Mutations in a minibinder against a Roadblock/LAMTOR2 domain protein

The starting design was an 89-residue minibinder that set its third and fourth helices against a largely helical surface of a Roadblock/LAMTOR2 domain-containing protein from Bacteria candidate phyla. All structures and binding outcomes here came from computation, not experiment.

Target sequence: MEQNGEEYKKILTEIIQKQIIILGPDIAIIKARNVVSLTITDDGTVTAIEGDPRPALQQLIDEYVSLSGLIVKKTMEPLLAKYPSIKVPNPVLKA

Starting binder sequence: PSRLMRRLARYRRAIAGARTGYDALALLREAVEEVDRPEVGREGQILYRFFADIVREDLARGAPESRLVQLVVEGAEILMEQVEIAENQ

Modelled complex:
């Protein structure tokens, strides 16, 4: 239980920080902060998650997909390899 | 829209009409060079390199040129959003 919460904070942070590199910090942080259950520092670190982390992960992915599904698809592949216990709750089905 | 945003819109249209992914990338590079705001220009260079790497990799795997061009169009649209946010601050 506690291990899953720490893993979710790590993957959420890595997603946000990858998006900061590609999109720039303004766009990436604006989108991440639409996920209201997350506490996010200005450098994109997730320090707390209110409630269930699984919907928070899906909501964060949805925010970045609204900008570019391709960037999300290309950046999620290496992250999935690092966190085998975390499943993408609603995988990107678009080709 | 600003004069810069109008120029970037023209680049986006030219990119969409490119024949190859590398022709589209050359146009994206030119568009990034038009950005006269240093912080946005640096972000644009990073964005360009990201899409250049994807185009190179996808081309090596045999992706059709029309798909590669569409990848670069997405890059141009993101560049325009970076500029729009900067102009509204």
């Amino acid at each position: 239980m506690e291990q899953n919460g720490e893993e979710y904070k790590k993957i959420l942070t890595e997603i946000i920080q990858k998006q900061i590199i590609i999109l720039g910090p303004d766009i990436a942080i604006i989108k991440a902060r639409n996920v209201v259950s997350l506490t996010i520092t200005d450098d994109g670190t997730v320090t707390a998650i209110e409630g269930d982390p699984r919907p928070a992960l899906q909501q964060l992915i949805d925010e970045y997909v609204s900008l570019s599904g391709l960037i999300v698809k290309k950046t999620m592949e290496p992250l999935l390899a690092k966190y085998p216990s975390i499943k993408v709750p609603n995988p990107v089905l678009k080709a | 829209p600003s004069r810069l945003m109008r120029r970037l819109a023209r680049y986006r249209r030219a990119i969409a009409g490119a024949r190859t992914g590398y022709d589209a990338l050359a146009l994206l590079r030119e568009a990034v060079e038009e950005v006269d705001r240093p912080e946005v220009g640096r972000e644009g260079q990073i964005l360009y390199r990201f899409f250049a790497d994807i185009v190179r990799e996808d081309l090596a795997r045999g992706a059709p040129e029309s798909r590669l061009v569409q990848l670069v169009v997405e890059g141009a649209e993101i560049l325009m959003e970076q500029v729009e946010i900067a102009e509204n601050q």

On binder helix 3, Ile46, Phe50 and Phe51 covered the target's Ile21, Ile22 and Ile71, while Ile54 and Asp58 met its Lys74. On helix 4, Leu71 and Ile78 rested against target Leu70 and Leu23, and Glu81, Gln82 and Ile85 gathered around target Ile27. Each candidate was made from the best design so far, called the reference, and compared with it.

Candidate 1. Q82L, on helix 4, was far inferior by the score. Gln82 had hydrogen-bonded to the backbone of target Leu23 while leaning on Ile27. Leucine has no amide to make that bond, which may explain why the mutant could not be placed reliably on the target. The starting design remained the reference.

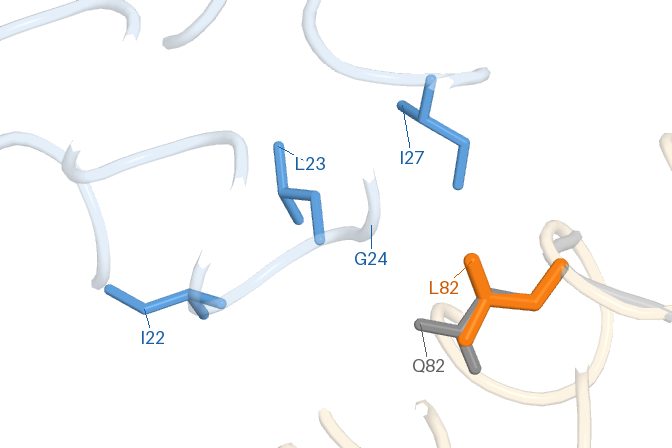
Q82L overlaid on the earlier pose, with the old side chain gray, the new one orange, and target Ile22, Leu23, Gly24 and Ile27 blue. Dashes in these pictures mark polar contacts in a single prediction; the description keeps to bonds found in a majority of the models.

Candidate 2. E74L, also on helix 4, was expected to hurt badly and was dropped. Glu74 had formed a hydrogen bond with Ser68 in a target loop. With leucine there, no dependable complex emerged, suggesting that this part of the target needed a polar partner.

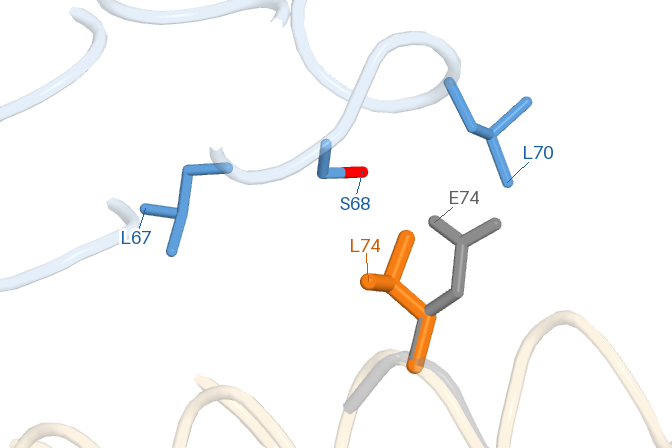
E74L superimposed on the earlier pose beside target Leu67, Ser68 and Leu70.

Candidate 3. E77D was superior by the score and became the reference. Glu77 on helix 4 had made no lasting target contact, and the shorter aspartate only grazed target Leu67. The benefit may have been indirect: binder Glu74 traded its hydrogen bond to target Ser68 for packing there and a bond to the Gly69 backbone, while binder Ile54 gained contact with target Ile71.

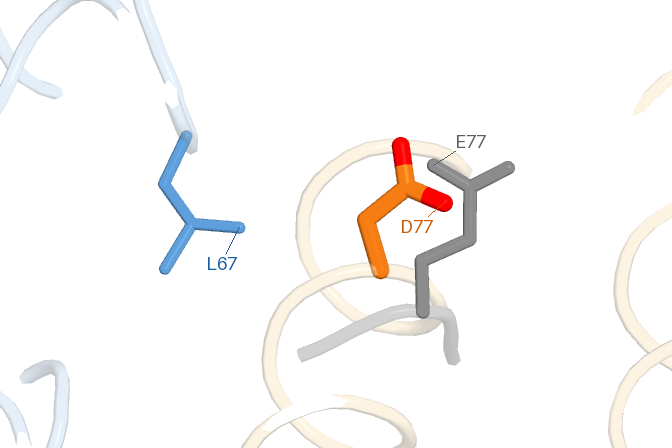
E77D shown with target Leu67.

Candidate 4. I46N, on helix 3, was expected to hurt, so Ile46 stayed. Both side chains only brushed target Ile21, though a polar amide is a less natural neighbor for that hydrocarbon. Farther away, binder Glu74 returned to bonding with target Ser68 and lost its bonds to the Gly69 and Leu70 backbone. Either effect could have contributed.

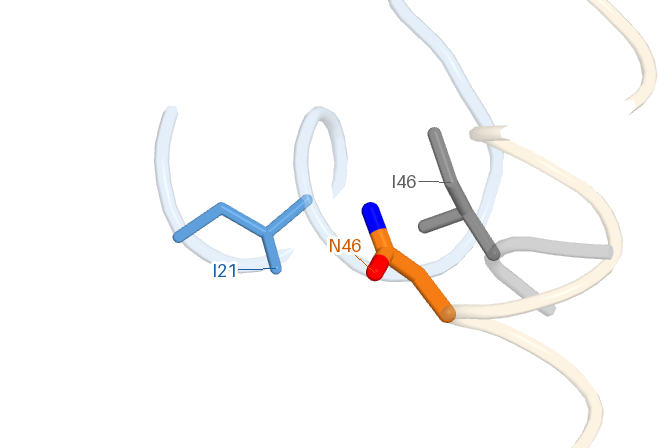
I46N shown with target Ile21.

Candidate 5. With I85W on helix 4, the design was inferior by a wide margin. Ile85 had lain against target Ile27, a pairing of two aliphatic side chains. The tryptophan variant had no convincing docked arrangement, perhaps because the indole was too bulky for that spot, and it was set aside.

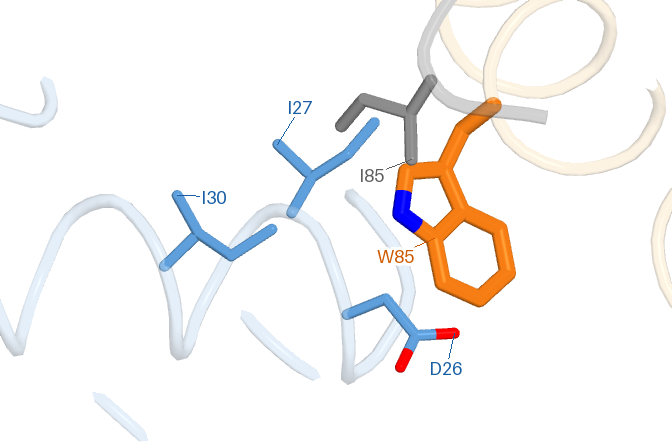
I85W near target Asp26, Ile27 and Ile30.

Candidate 6. Q82E was expected to hurt severely. Glutamate keeps the shape of Gln82, but it adds a charge and cannot donate a hydrogen bond to the backbone of target Leu23. As with leucine, the binder's placement became uncertain. Together the two mutations pointed to a need for the glutamine amide, which was retained.

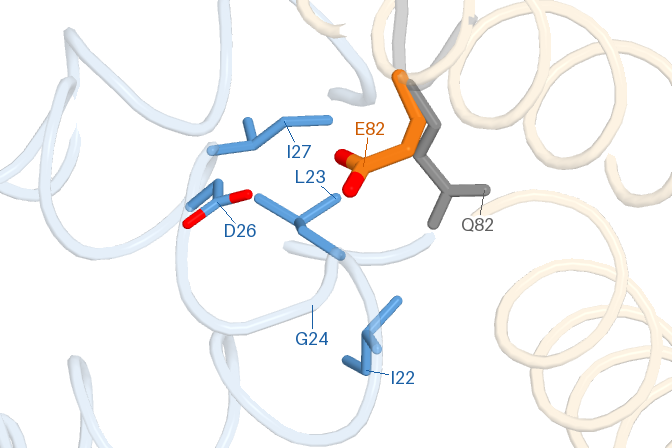
Q82E overlaid on the earlier pose among target Ile22, Leu23, Gly24, Asp26 and Ile27.

Candidate 7. F51Y, on helix 3, came out far inferior by the score and was not kept. Phe51 had pressed against target Ile71, and adding a single hydroxyl left no trustworthy model of the complex. The extra length, or the cost of burying a polar group against isoleucine, was a plausible cause.

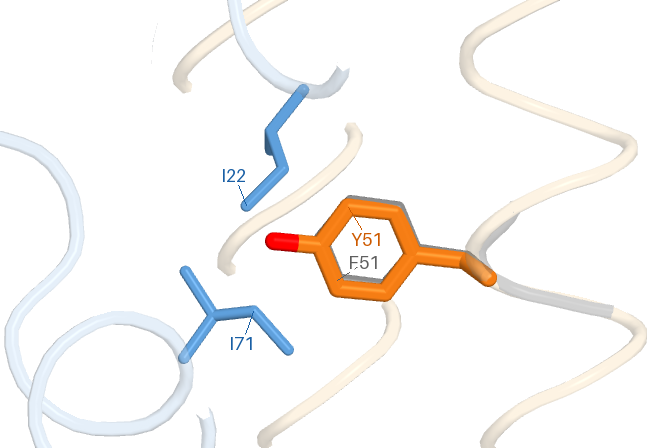
F51Y superimposed on the earlier pose with target Ile22 and Ile71.

Candidate 8. R61Y, farther along helix 3, was inferior by the score. Arg61 had sat close to the like charge of target Lys74, whereas tyrosine made no persistent target contact. The apparent repulsion was gone, but so were the salt bridge from binder Asp58 to that lysine and the contact of binder Ile54 with target Ile71. New packing elsewhere seemingly did not compensate, and Arg61 stayed.

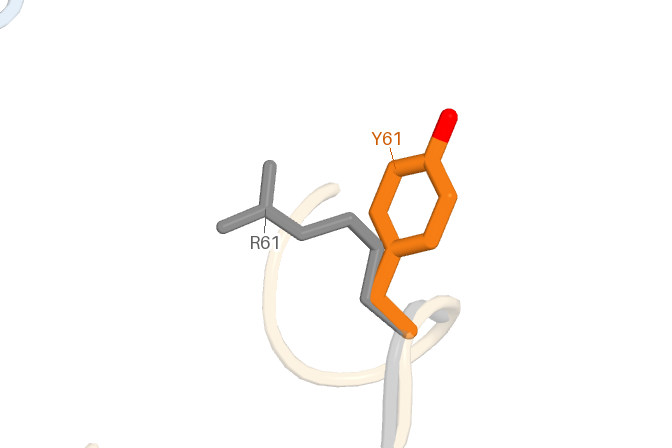
R61Y with the old binder laid onto the new pose and no target residue near enough to draw.

Candidate 9. E43F, early in helix 3, was expected to hurt greatly. Glu43 had been near another acid, target Asp26, yet replacing it with an aromatic ring gave no well-defined binding mode. The old contact did not explain the result. The reference was unchanged.

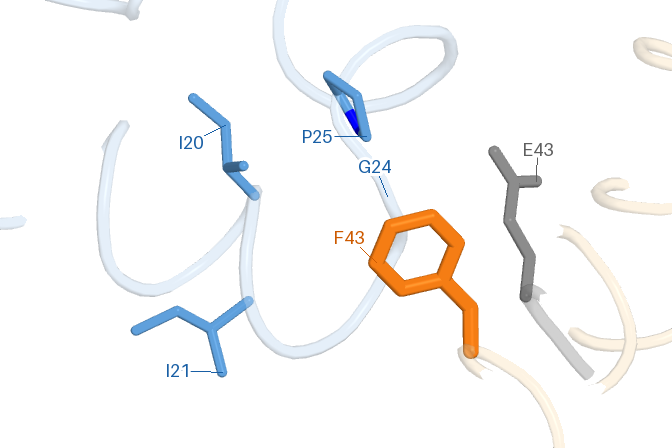
E43F near target Ile20, Ile21, Gly24 and Pro25.

Candidate 10. D58M, on helix 3, was far inferior by the score and was discarded. Asp58 had formed a salt bridge with target Lys74, which neutral methionine cannot do, and the mutant found no reliable position. Removing the acid may also have left the nearby positive charges of binder Arg61 and target Lys74 unbalanced.

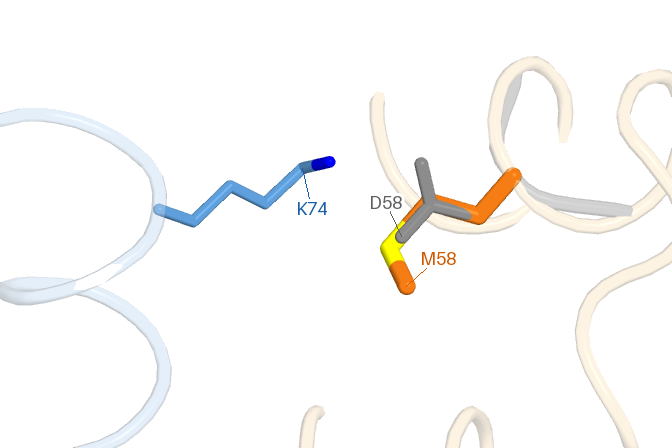
D58M overlaid on the earlier pose beside target Lys74.

Candidate 11. The pair I54Y/E74L was expected to hurt heavily, and neither mutation was kept. Ile54 had contacted target Ile71 and Lys74, while Glu74 had hydrogen-bonded to the backbone of target Gly69, Leu70 and Ile71. No credible complex was obtained. Leucine cannot accept those bonds and had already fared badly in the starting design, so the effect of the tyrosine could not be judged.

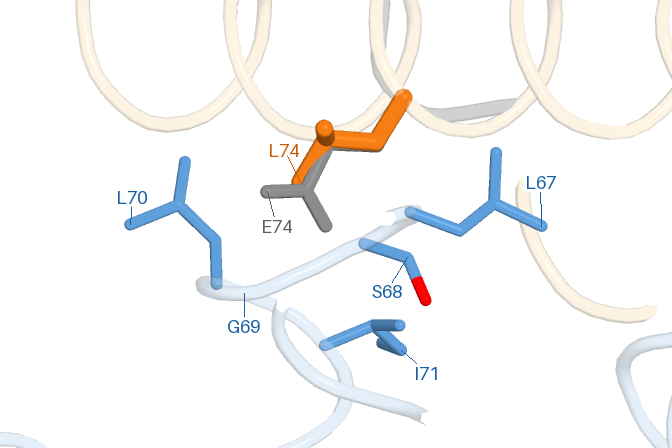
E74L superimposed on the earlier pose along target Leu67, Ser68, Gly69, Leu70 and Ile71.

Candidate 12. By the score, L47V on helix 3 was inferior, and Leu47 was retained. Leucine and valine each made only glancing contact with target Ile22. Among several shifts elsewhere, binder Ile54 left target Ile71 and binder Asp58 lost its salt bridge. Valine, which is branched near the backbone and less suited to helices, may have altered how the helix sat.

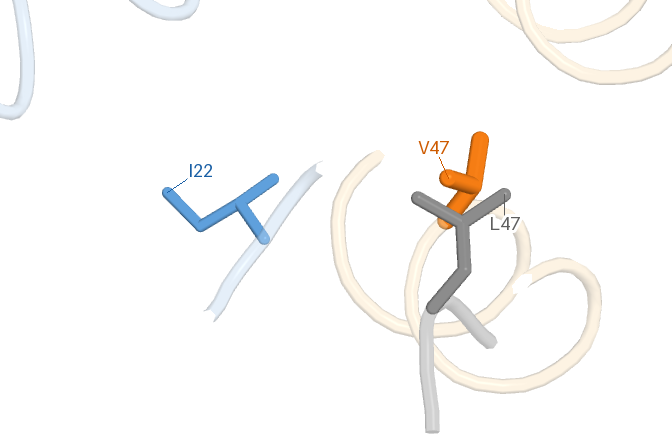
L47V shown with target Ile22.

Candidate 13. E39R, on helix 3, was expected to help and joined E77D in the reference. Glu39 had had no stable partner on the target, but the long, positive arginine formed a salt bridge with target Asp26. That pairing probably supplied the gain. Binder Phe50 and Ile54 also picked up target Lys74 and Leu70, respectively, and the design improved despite losing the Asp58 salt bridge and the bond from binder Glu74 to target Gly69.

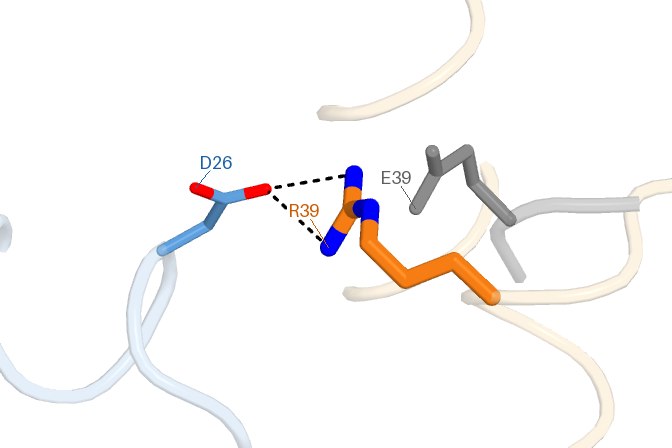
E39R shown with target Asp26.

Candidate 14. I78V, on helix 4, was about level by the score, so the reference stood. Ile78 had sat firmly against target Leu23, whereas the smaller valine lightly touched Leu23, Leu67, Ser68 and Ile71. Binder Phe51 gained contact with target Leu70. The position appeared to tolerate the loss of one carbon.

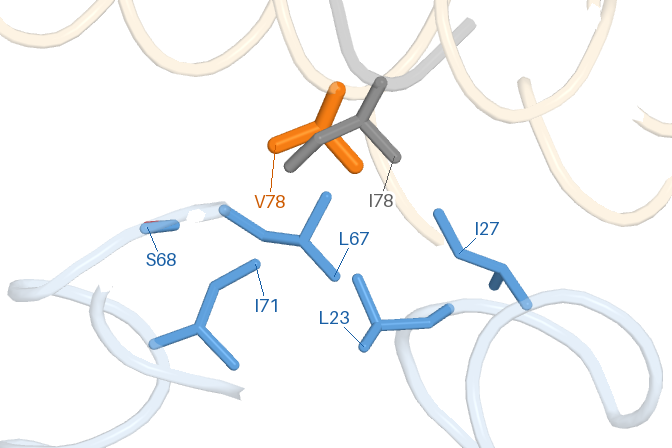
I78V among target Leu23, Ile27, Leu67, Ser68 and Ile71.

Candidate 15. F51L was superior by the score and was carried forward. Leucine kept the contact that phenylalanine had made with target Ile71. Around it, binder Phe50 moved from target Ile71 and Lys74 to Thr75, binder Leu71 reached target Ile71, and binder Asp58 regained its salt bridge. Set beside the tyrosine result, this suggested that a smaller, wholly nonpolar side chain let its neighbors settle better.

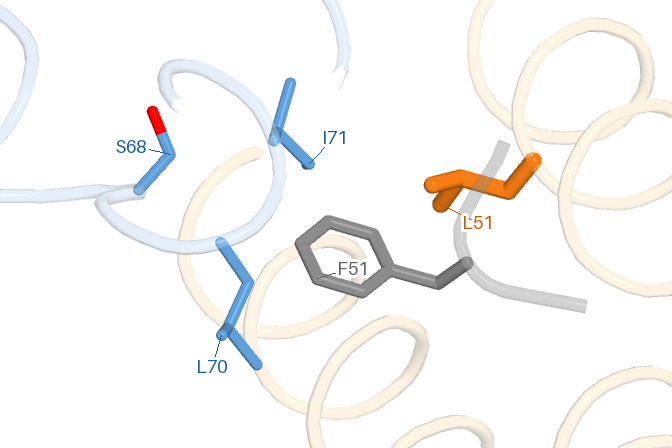
F51L near target Ser68, Leu70 and Ile71.

Candidate 16. The pair I54V/I78V was expected to help and entered the reference. Val54 still lay against target Lys74, and Val78 kept target Leu23 and Leu67 while giving up Ser68. Binder Ile46 gained packing on target Ile21, so the two smaller side chains may have allowed a closer fit. Neither could take the credit alone, since I54V was never tried singly and I78V had been neutral before Leu51 was present.

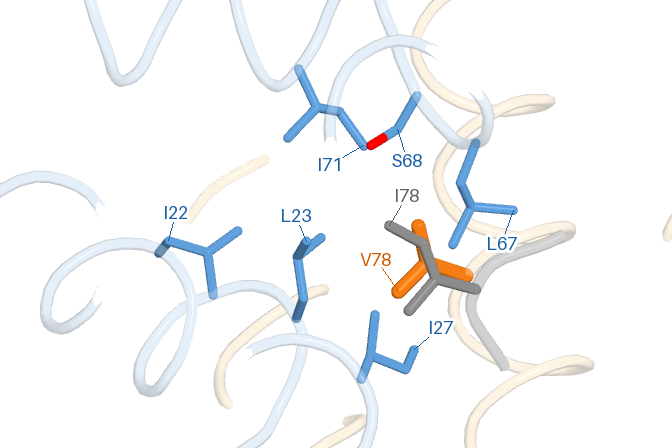
I78V among target Ile22, Leu23, Ile27, Leu67, Ser68 and Ile71.

The best design overall was candidate 16, carrying E39R/F51L/I54V/E77D/I78V. It was far superior to the start by the score, and its interface was predicted with confidence.

Final binder sequence: PSRLMRRLARYRRAIAGARTGYDALALLREAVEEVDRPRVGREGQILYRFLADVVREDLARGAPESRLVQLVVEGADVLMEQVEIAENQ

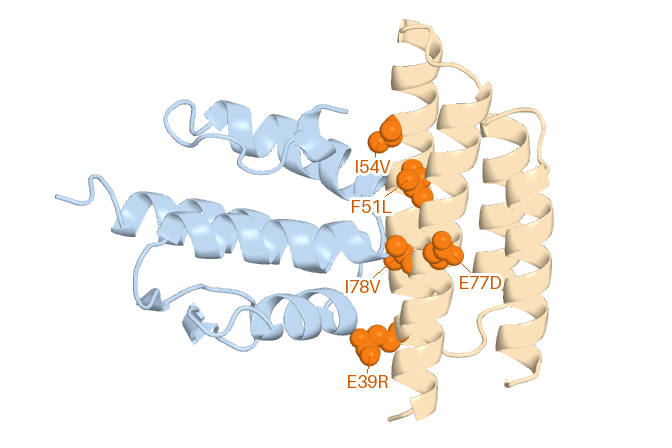
The whole final complex, with the target pale blue, the binder pale orange and the side chains that differ from the start as orange spheres.

The predictions favored a nonpolar center built mostly from modest side chains. Binder Ile46, Phe50 and Leu51 covered target Ile21, Ile22, Ile71 and Thr75, with Val54 against target Lys74. Binder Leu71, Val78 and Ile85 extended the cover to target Leu70, Leu23, Leu67 and Ile27. Leucine was preferred at binder position 47 and aspartate at 77, although both made little direct contact.

Around that center, the predictions favored specific polar partners: Gln82 for the backbone of target Leu23, Glu74 for the backbone of target Gly69 to Ile71, Arg39 for target Asp26 and Asp58 for target Lys74. They disfavored removing the binder's amide at 82 or its acids at 58 and 74, adding polar groups at 46 or 51, and placing tryptophan at 85. They also disfavored aromatic replacements for binder Glu43 and Arg61, even though each had sat near a like charge on the target.